# Nanobody variants against a DUF2262 domain-containing protein

The target is a DUF2262 domain-containing protein from Methylobacteriaceae.

Target sequence: MGVWYTRMGPAGWVGQIDHVRVYLSDEEGEICRAQAAVAAAVTASLASLRDAASAYLDLFVDRGKACGRAQEPWWLDEVEFRDQTEEETVCYALHFSLHGDDGGLWTVGMRASADGHLPFRFERWQG

Starting nanobody, numbered sequentially along its chain: EVQLVESGGGVVQPGGSLRLSCAASGFTVSDADLYWYRQAAGIERELIASIRRGGNKTYVDSVKGRFTISRDNSENTMYLQMNSLRAEDTGLYYCAALDLGDDGFLEMYWGQGTLVTVSS

This is the structural model for those sequences.
Amino acid sequence: MGVWYTRMGPAGWVGQIDHVRVYLSDEEGEICRAQAAVAAAVTASLASLRDAASAYLDLFVDRGKACGRAQEPWWLDEVEFRDQTEEETVCYALHFSLHGDDGGLWTVGMRASADGHLPFRFERWQG
Amino acid sequence: EVQLVESGGGVVQPGGSLRLSCAASGFTVSDADLYWYRQAAGIERELIASIRRGGNKTYVDSVKGRFTISRDNSENTMYLQMNSLRAEDTGLYYCAALDLGDDGFLEMYWGQGTLVTVSS
């Protein structure tokens, strides 16, 4: 069972897993094949990838004042694939909200390789 | 009830500028994917600009460098800044939002449109 994607013209393709949006690139009217393969793997392991990415954020972010005692301080909102680089490795972004950090969007860059998917950077955007 | 209300359309000379606004109610603009479409006479409605809730912006080639999509989360409003307007930009401009509906599936919501006429 896969995720159904809707084409939004040059903006790409949008799908959904529960509350999580999944964005794939458009390649001449089709979903990018390399991204689709990685997206299927992400879909199958979403909970573990979310946990890995939020643990990565916790290495750098002091969320004690922001979230208090929230049980799930990081909330995964989106999986986003963008245009591929010249690298063979597909990269994607996991976008999180942090409880108590209104308007903040926290992005974890993920690199998909044969050995696994690993976070390699993060950014915070103010909305 | 979800509503999108466009404003800022009007008549402008070639080379001029306009700023369209899209005020949202019934949902939070920071939770949605936001879009501007335009429709010229005799042509199907076309996507011209988008901004995802993660901030990624996309433009069709015909408007790149001239139009800028943006949002103001504190005012729950989306904007389209249109510069260097051309006669071919004439049309009805719609804002749209893709957000979760009551049933938990993504739904597309549309405004009523605002008319932009570029003429001398």
């Amino acid at each position: 069972m896969g995720v159904w994607y809707t084409r939004m013209g040059p903006a790409g393709w949008v799908g959904q897993i529960d509350h999580v949006r999944v964005y794939l690139s458009d390649e001449e009217g089709e979903i990018c094949r390399a991204q689709a393969a990685v997206a299927a793997a992400v879909t199958a392991s979403l909970a573990s990838l979310r946990d890995a990415a939020s643990a990565y954020l916790d290495l750098f972010v002091d969320r004690g004042k922001a979230c208090g005692r929230a049980q799930e301080p990081w909330w995964l909102d989106e999986v986003e694939f963008r245009d591929q680089t010249e690298e063979e490795t597909v990269c994607y972004a996991l976008h999180f909200s942090l409880h108590g950090d209104d308007g903040g969007l926290w992005t974890v860059g993920m690199r998909a390789s044969a050995d696994g998917h690993l976070p390699f950077r993060f950014e915070r955007w103010q909305g | 009830e979800v509503q999108l209300v466009e404003s800022g359309g009007g008549v402008v000379q070639p080379g001029g500028s306009l700023r369209l606004s899209c005020a949202a109610s019934g949902f939070t603009v920071s939770d949605a994917d936001l879009y501007w479409y335009r429709q010229a006479a005799g042509i199907e409605r076309e996507l011209i600009a988008s901004i995802r809730r993660g901030g990624n912006k996309t433009y069709v080639d015909s408007v790149k460098g001239r139009f800028t999509i943006s949002r103001d989360n504190s005012e729950n409003t989306m904007y389209l800044q249109m510069n260097s307007l051309r006669a071919e930009d004439t049309g009805l401009y719609y804002c749209a939002a893709l957000d979760l509906g009551d049933d938990g599936f993504l739904e597309m919501y549309w405004g009523q449109g605002t008319l932009v006429t570029v003429s001398s």

Every structure and binding outcome here is a computed prediction, not a measurement.

Trial 1. Carrying Asn56 to His in CDR2 and Leu98 to Trp in CDR3, the binder is predicted to bind worse than the starting design, our template until something beats it. Asn56 hydrogen bonds to target Glu80, and Leu98 rests against target Val14. The variant cannot be placed reliably, and neither change can be blamed alone.

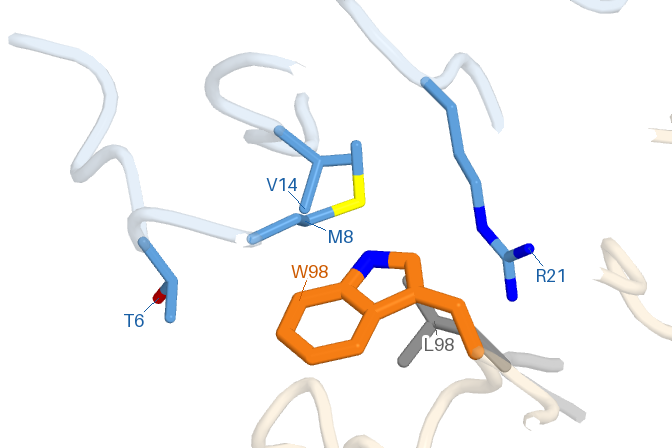
Leu98 to Trp, with the old side chain gray, the new one orange, and target Thr6, Met8, Val14 and Arg21 blue. These views use one predicted model apiece and draw its polar contacts as dashes; a bond that most other predictions lack is treated as absent in the text.

Trial 2. Leu100 to Val in CDR3 leaves the nanobody about as good a binder in the prediction. Both side chains only graze target Gln16 and Arg21, so there is probably little packing to lose.

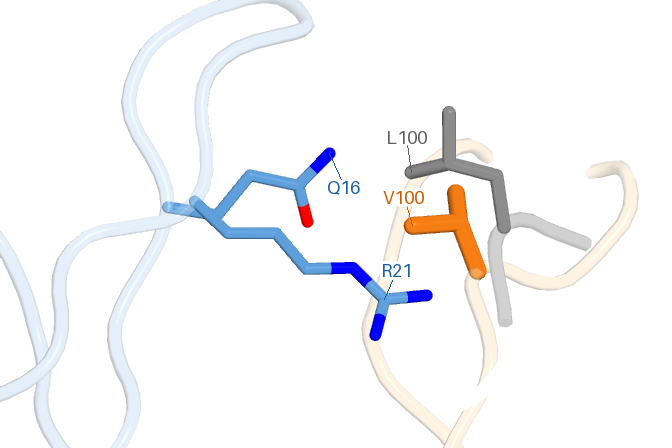
Leu100 to Val beside target Gln16 and Arg21.

Trial 3. A change is made in CDR2: Thr58 to Asn. Predicted binding is essentially unchanged. Threonine's packing against target Ala11 goes, and asparagine finds no lasting partner. Other contacts rearrange, perhaps compensating.

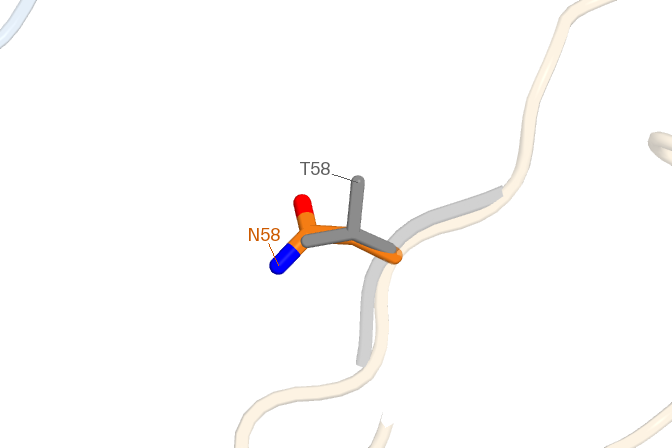
Thr58 to Asn, with the old binder laid onto the new pose.

Trial 4. With Leu98 to Phe, the binder is expected to bind worse than the template. Leucine meets target Val14 while its backbone hydrogen bonds to target Arg21; the variant has no dependable placement. Both aromatic replacements here accompany a decline, which suggests limited room.

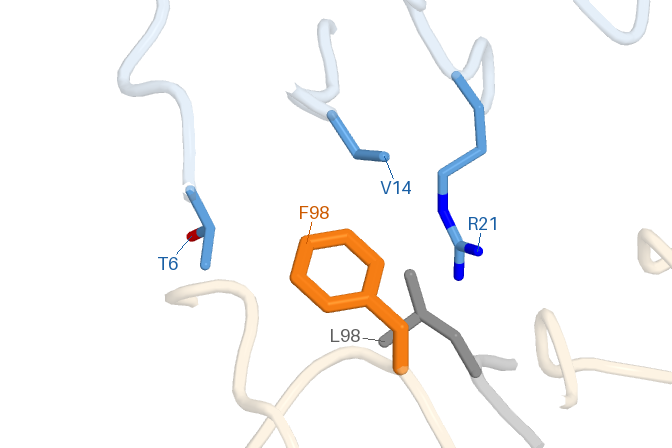
Leu98 to Phe near target Thr6, Val14 and Arg21.

Trial 5. Asp33 to Trp in CDR1 leaves a far weaker predicted binder. The aspartate forms a salt bridge with target Arg21 and a hydrogen bond with target Tyr23, despite lying near the target's like-charged Glu78. The variant's pose is uncertain, but a bulky, neutral indole is presumably a poor substitute for that carboxylate.

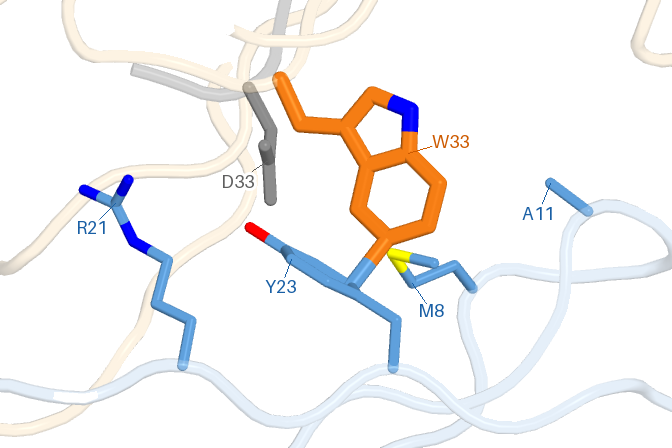
Asp33 to Trp among target Met8, Ala11, Arg21 and Tyr23.

Trial 6. The change is Arg52 to Val in CDR2, and the computed outcome is a steep decline. Arginine lies against target Tyr23, hydrogen bonds to the backbone of target Ala11 and pairs with target Glu80. No convincing pose emerges with valine, which is probably too short and apolar for that work.

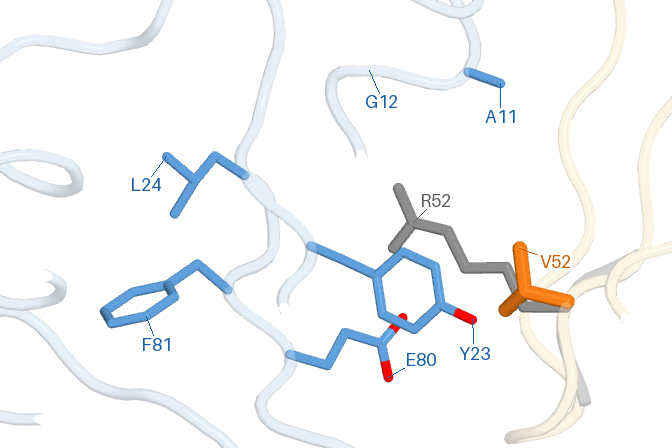
Arg52 to Val, laid onto the earlier design's pose, near target Ala11, Tyr23 and Glu80.

Trial 7. Carrying Gly54 to Ser in CDR2 and Leu106 to Phe in CDR3, the binder is predicted to bind better than the template. Where glycine hardly reaches the target, serine hydrogen bonds to its Glu78. Phenylalanine loses leucine's backbone hydrogen bond to target Gln16, but extends the packing from target Gln16 and Arg21 to Thr6, Val14 and Gly15. The hydroxyl, the broader ring or both could account for the gain. Both changes enter the template.

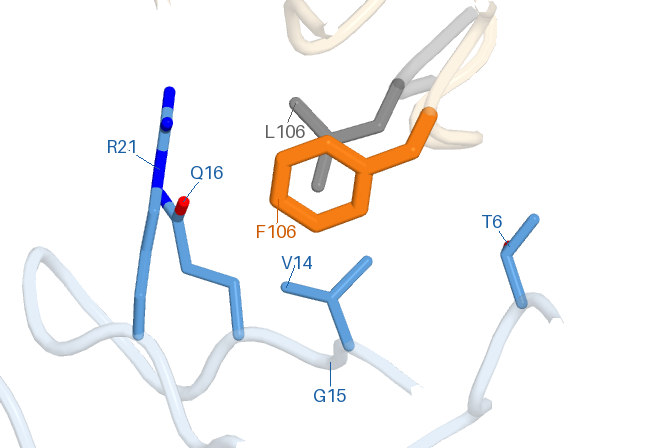
Leu106 to Phe near target Thr6, Val14, Gly15, Gln16 and Arg21, with the old binder laid onto the new pose.

Trial 8. Ser54 to Arg leaves the nanobody a weaker binder in the model. Arginine trades serine's hydrogen bond to target Glu78 for a salt bridge with target Asp77, a hydrogen bond to the backbone of target Phe96 and wider packing. Elsewhere, binder Asp99 loses its salt bridge to target Arg21. With so much gained, the contacts do not readily explain the decline.

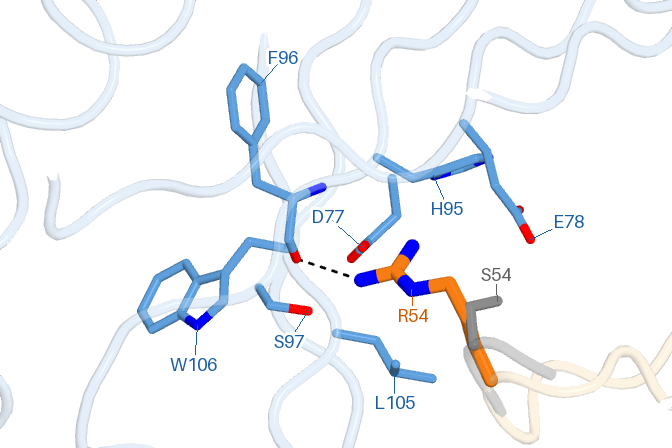
Ser54 to Arg near target Asp77, Glu78, His95, Phe96 and Leu105.

Trial 9. Two changes are made in CDR3: Phe105 to Pro and Phe106 to Pro. Predicted binding declines. Position 105 lets go of target Trp4, and position 106 keeps only a glancing contact with target Gln16. Lost aromatic packing is a likely cause, though consecutive prolines may also distort the loop.

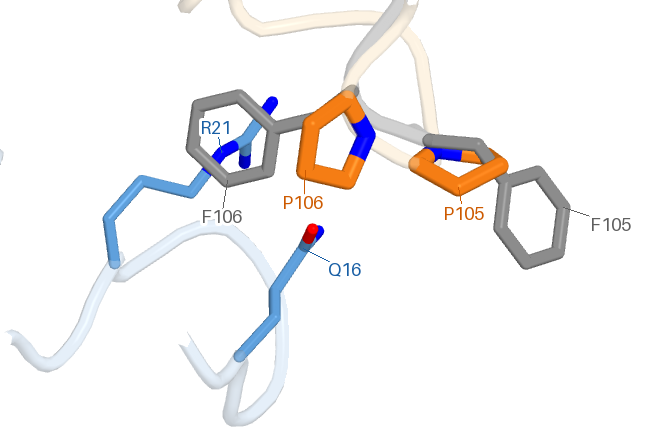
Phe105 to Pro and Phe106 to Pro near target Gln16 and Arg21, with the old binder laid onto the new pose.

Trial 10. With Phe106 to Ser alone, the binder is expected to bind worse than the template. Serine merely brushes target Thr6, giving up the patch around target Val14 that the ring covers. This isolated change suggests that position 106 needs hydrophobic bulk.

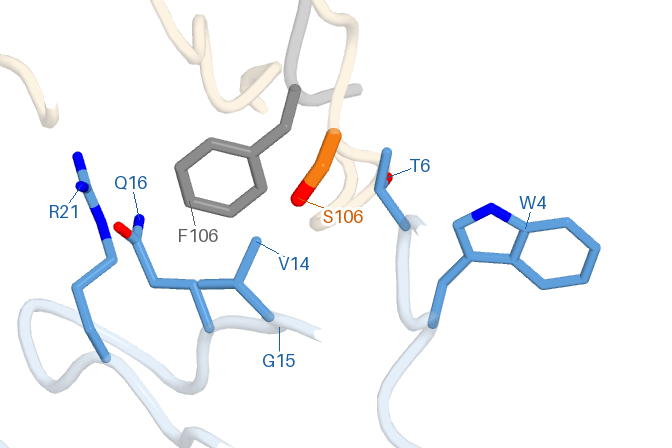
Phe106 to Ser near target Thr6, Val14, Gly15, Gln16 and Arg21.

Trial 11. Asp99 to Pro in CDR3 leaves a stronger predicted binder. The salt bridge to target Arg21 gives way to a backbone hydrogen bond with the same residue. The binder also shifts, bringing its Ser30 against target Gly127 and taking its Arg53 away from the positive charge of target Arg21. A stiffer loop or reduced repulsion may outweigh the lost ion pair. Pro99 joins the template.

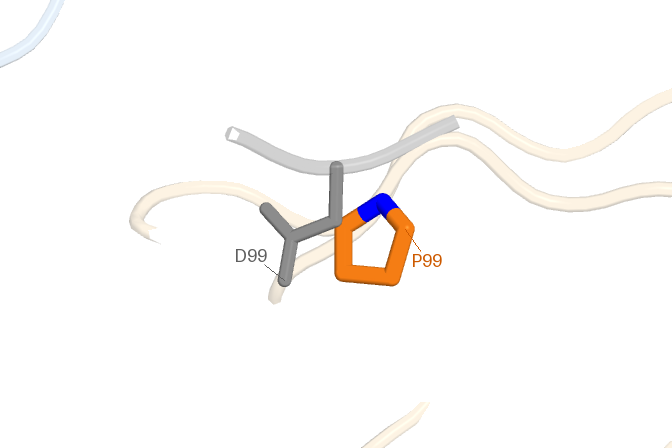
Asp99 to Pro, with the old binder laid onto the new pose.

Trial 12. The changes are Ser54 to Asp and Asn56 to Ser, and the computed outcome is a large decline. In the shifted template, Ser54 hydrogen bonds to target Glu80 and Arg82. Aspartate pairs with that arginine but puts a negative charge beside the glutamate, while Ser56 loses asparagine's packing against target Arg82. Repulsion and lost packing are both plausible causes and cannot be separated here.

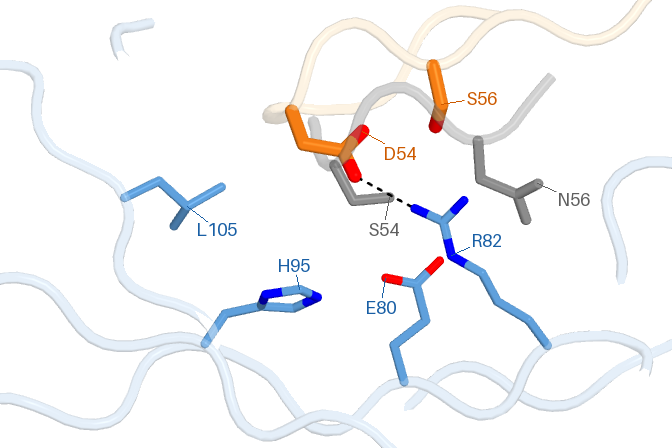
Ser54 to Asp and Asn56 to Ser near target Glu80, Arg82, His95 and Leu105.

Trial 13. Carrying Asn56 to Tyr, the binder is predicted to bind better than the template. Tyrosine still lies against target Arg82 and now hydrogen bonds to both the backbone and side chain of target Asp83. Binder Arg52 also gains a hydrogen bond to the backbone of target Phe81. A ring with a polar tip seems to suit this target loop, reaching further than the amide can. Tyr56 is carried forward.

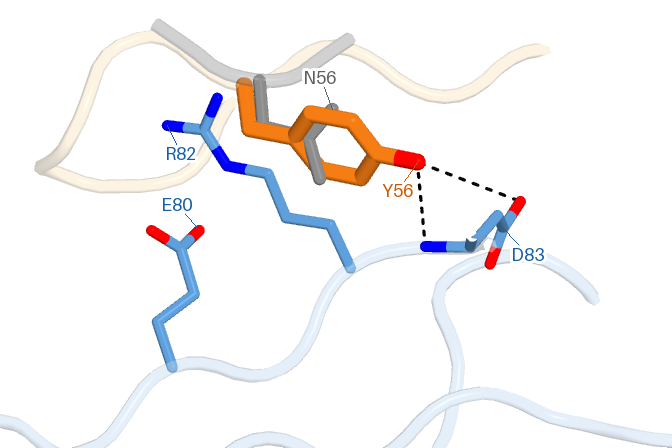
Asn56 to Tyr beside target Glu80, Arg82 and Asp83.

Trial 14. Arg52 to Ile leaves a much weaker binder in the model. The pose moves, and isoleucine sits against target Tyr23 and Glu78. The salt bridge to target Glu80 is gone, as are the hydrogen bonds to the target backbone at Ala11 and Phe81. Packing alone appears insufficient here.

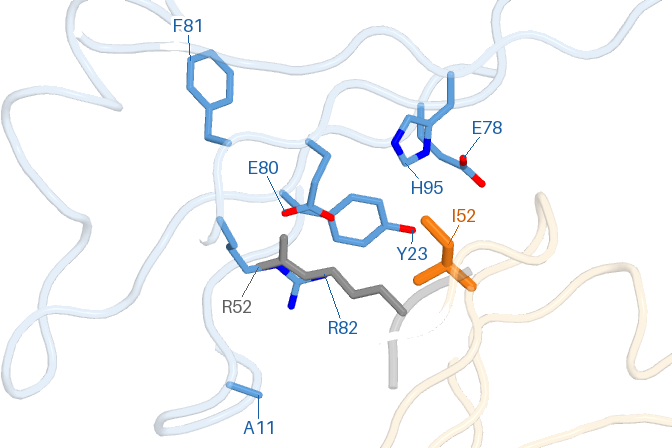
Arg52 to Ile among target Ala11, Tyr23, Glu78, Glu80 and Phe81.

Trial 15. A different change is made at that position: Arg52 to Asp. Predicted binding falls sharply. There is no trustworthy pose to inspect, but a short acidic side chain would likely forfeit arginine's reach and repel target Glu80.

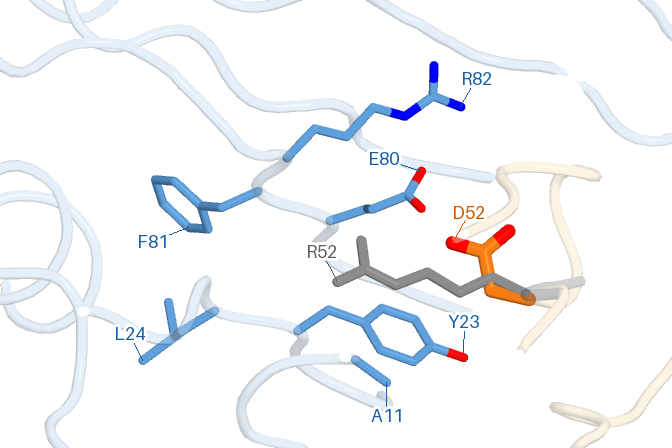
Arg52 to Asp, laid onto the earlier design's pose, near target Ala11, Tyr23, Glu80 and Phe81.

Trial 16. With Arg52 to Tyr, the binder is expected to bind about as well as the template. In an altered pose, the ring meets target Tyr23, Glu78 and His95, and the residue hydrogen bonds to target Glu80 and Arg82. Reach and hydrogen bonding may therefore matter more here than positive charge itself. The template keeps Arg52.

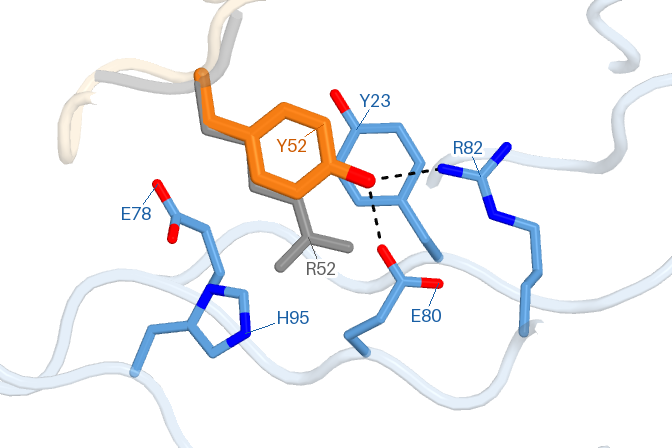
Arg52 to Tyr near target Tyr23, Glu78, Glu80, Arg82 and His95, with the old binder laid onto the new pose.

Trial 17. Ser50 to Asp in CDR2 leaves a weaker predicted binder. Serine scarcely reaches target Ala11, whereas aspartate sits against it. The extra contact may not repay the cost of stripping water from a carboxylate beside an apolar residue.

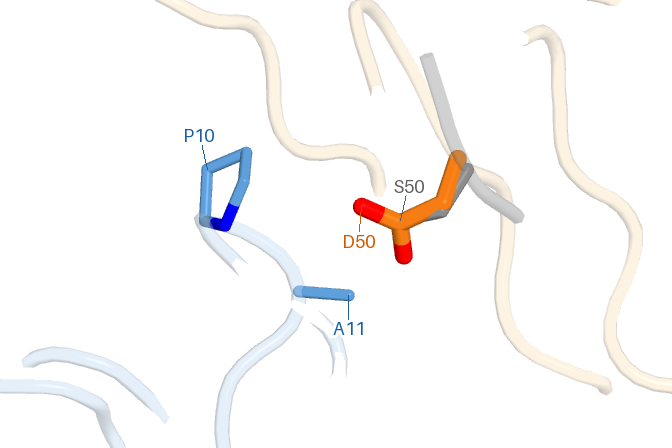
Ser50 to Asp beside target Pro10 and Ala11.

The best design of the series is that of trial 13, carrying Gly54 to Ser, Asn56 to Tyr, Asp99 to Pro and Leu106 to Phe. It is predicted to bind far better than the start, with moderate confidence in the modelled interface.

Final sequence: EVQLVESGGGVVQPGGSLRLSCAASGFTVSDADLYWYRQAAGIERELIASIRRSGYKTYVDSVKGRFTISRDNSENTMYLQMNSLRAEDTGLYYCAALPLGDDGFFEMYWGQGTLVTVSS

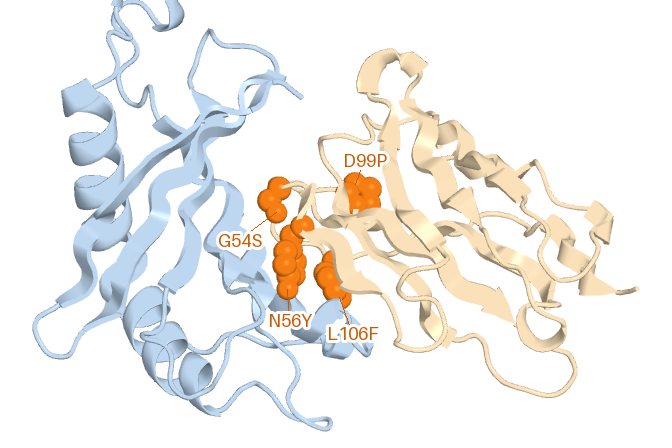
The final complex, with the target pale blue, the binder pale orange and side chains that differ from the start as orange spheres.

The predictions favor a binder that meets target Arg21, Tyr23 and Glu80 with well-matched polar groups: aspartate at binder position 33, and at 52 a long side chain that both packs and donates hydrogen bonds, either arginine or tyrosine. Nearby, binder Arg53 pairs with target Asp77 and Glu78, though it is never varied. Tyrosine is favored at 56, against target Arg82 and Asp83. Small, neutral serine seems to suit 54, although its gain comes together with Phe106.

In CDR3, the predictions favor Leu98 and Pro99, whose backbones hold target Arg21, and a large hydrophobic residue at 106 against target Val14. Binder positions 58 and 100 tolerate the modest changes tried. The predictions argue against tryptophan at 33, aromatic bulk at 98, branched aliphatic or acidic residues at 52, serine at 106, aspartate at 50, and arginine or probably aspartate at 54.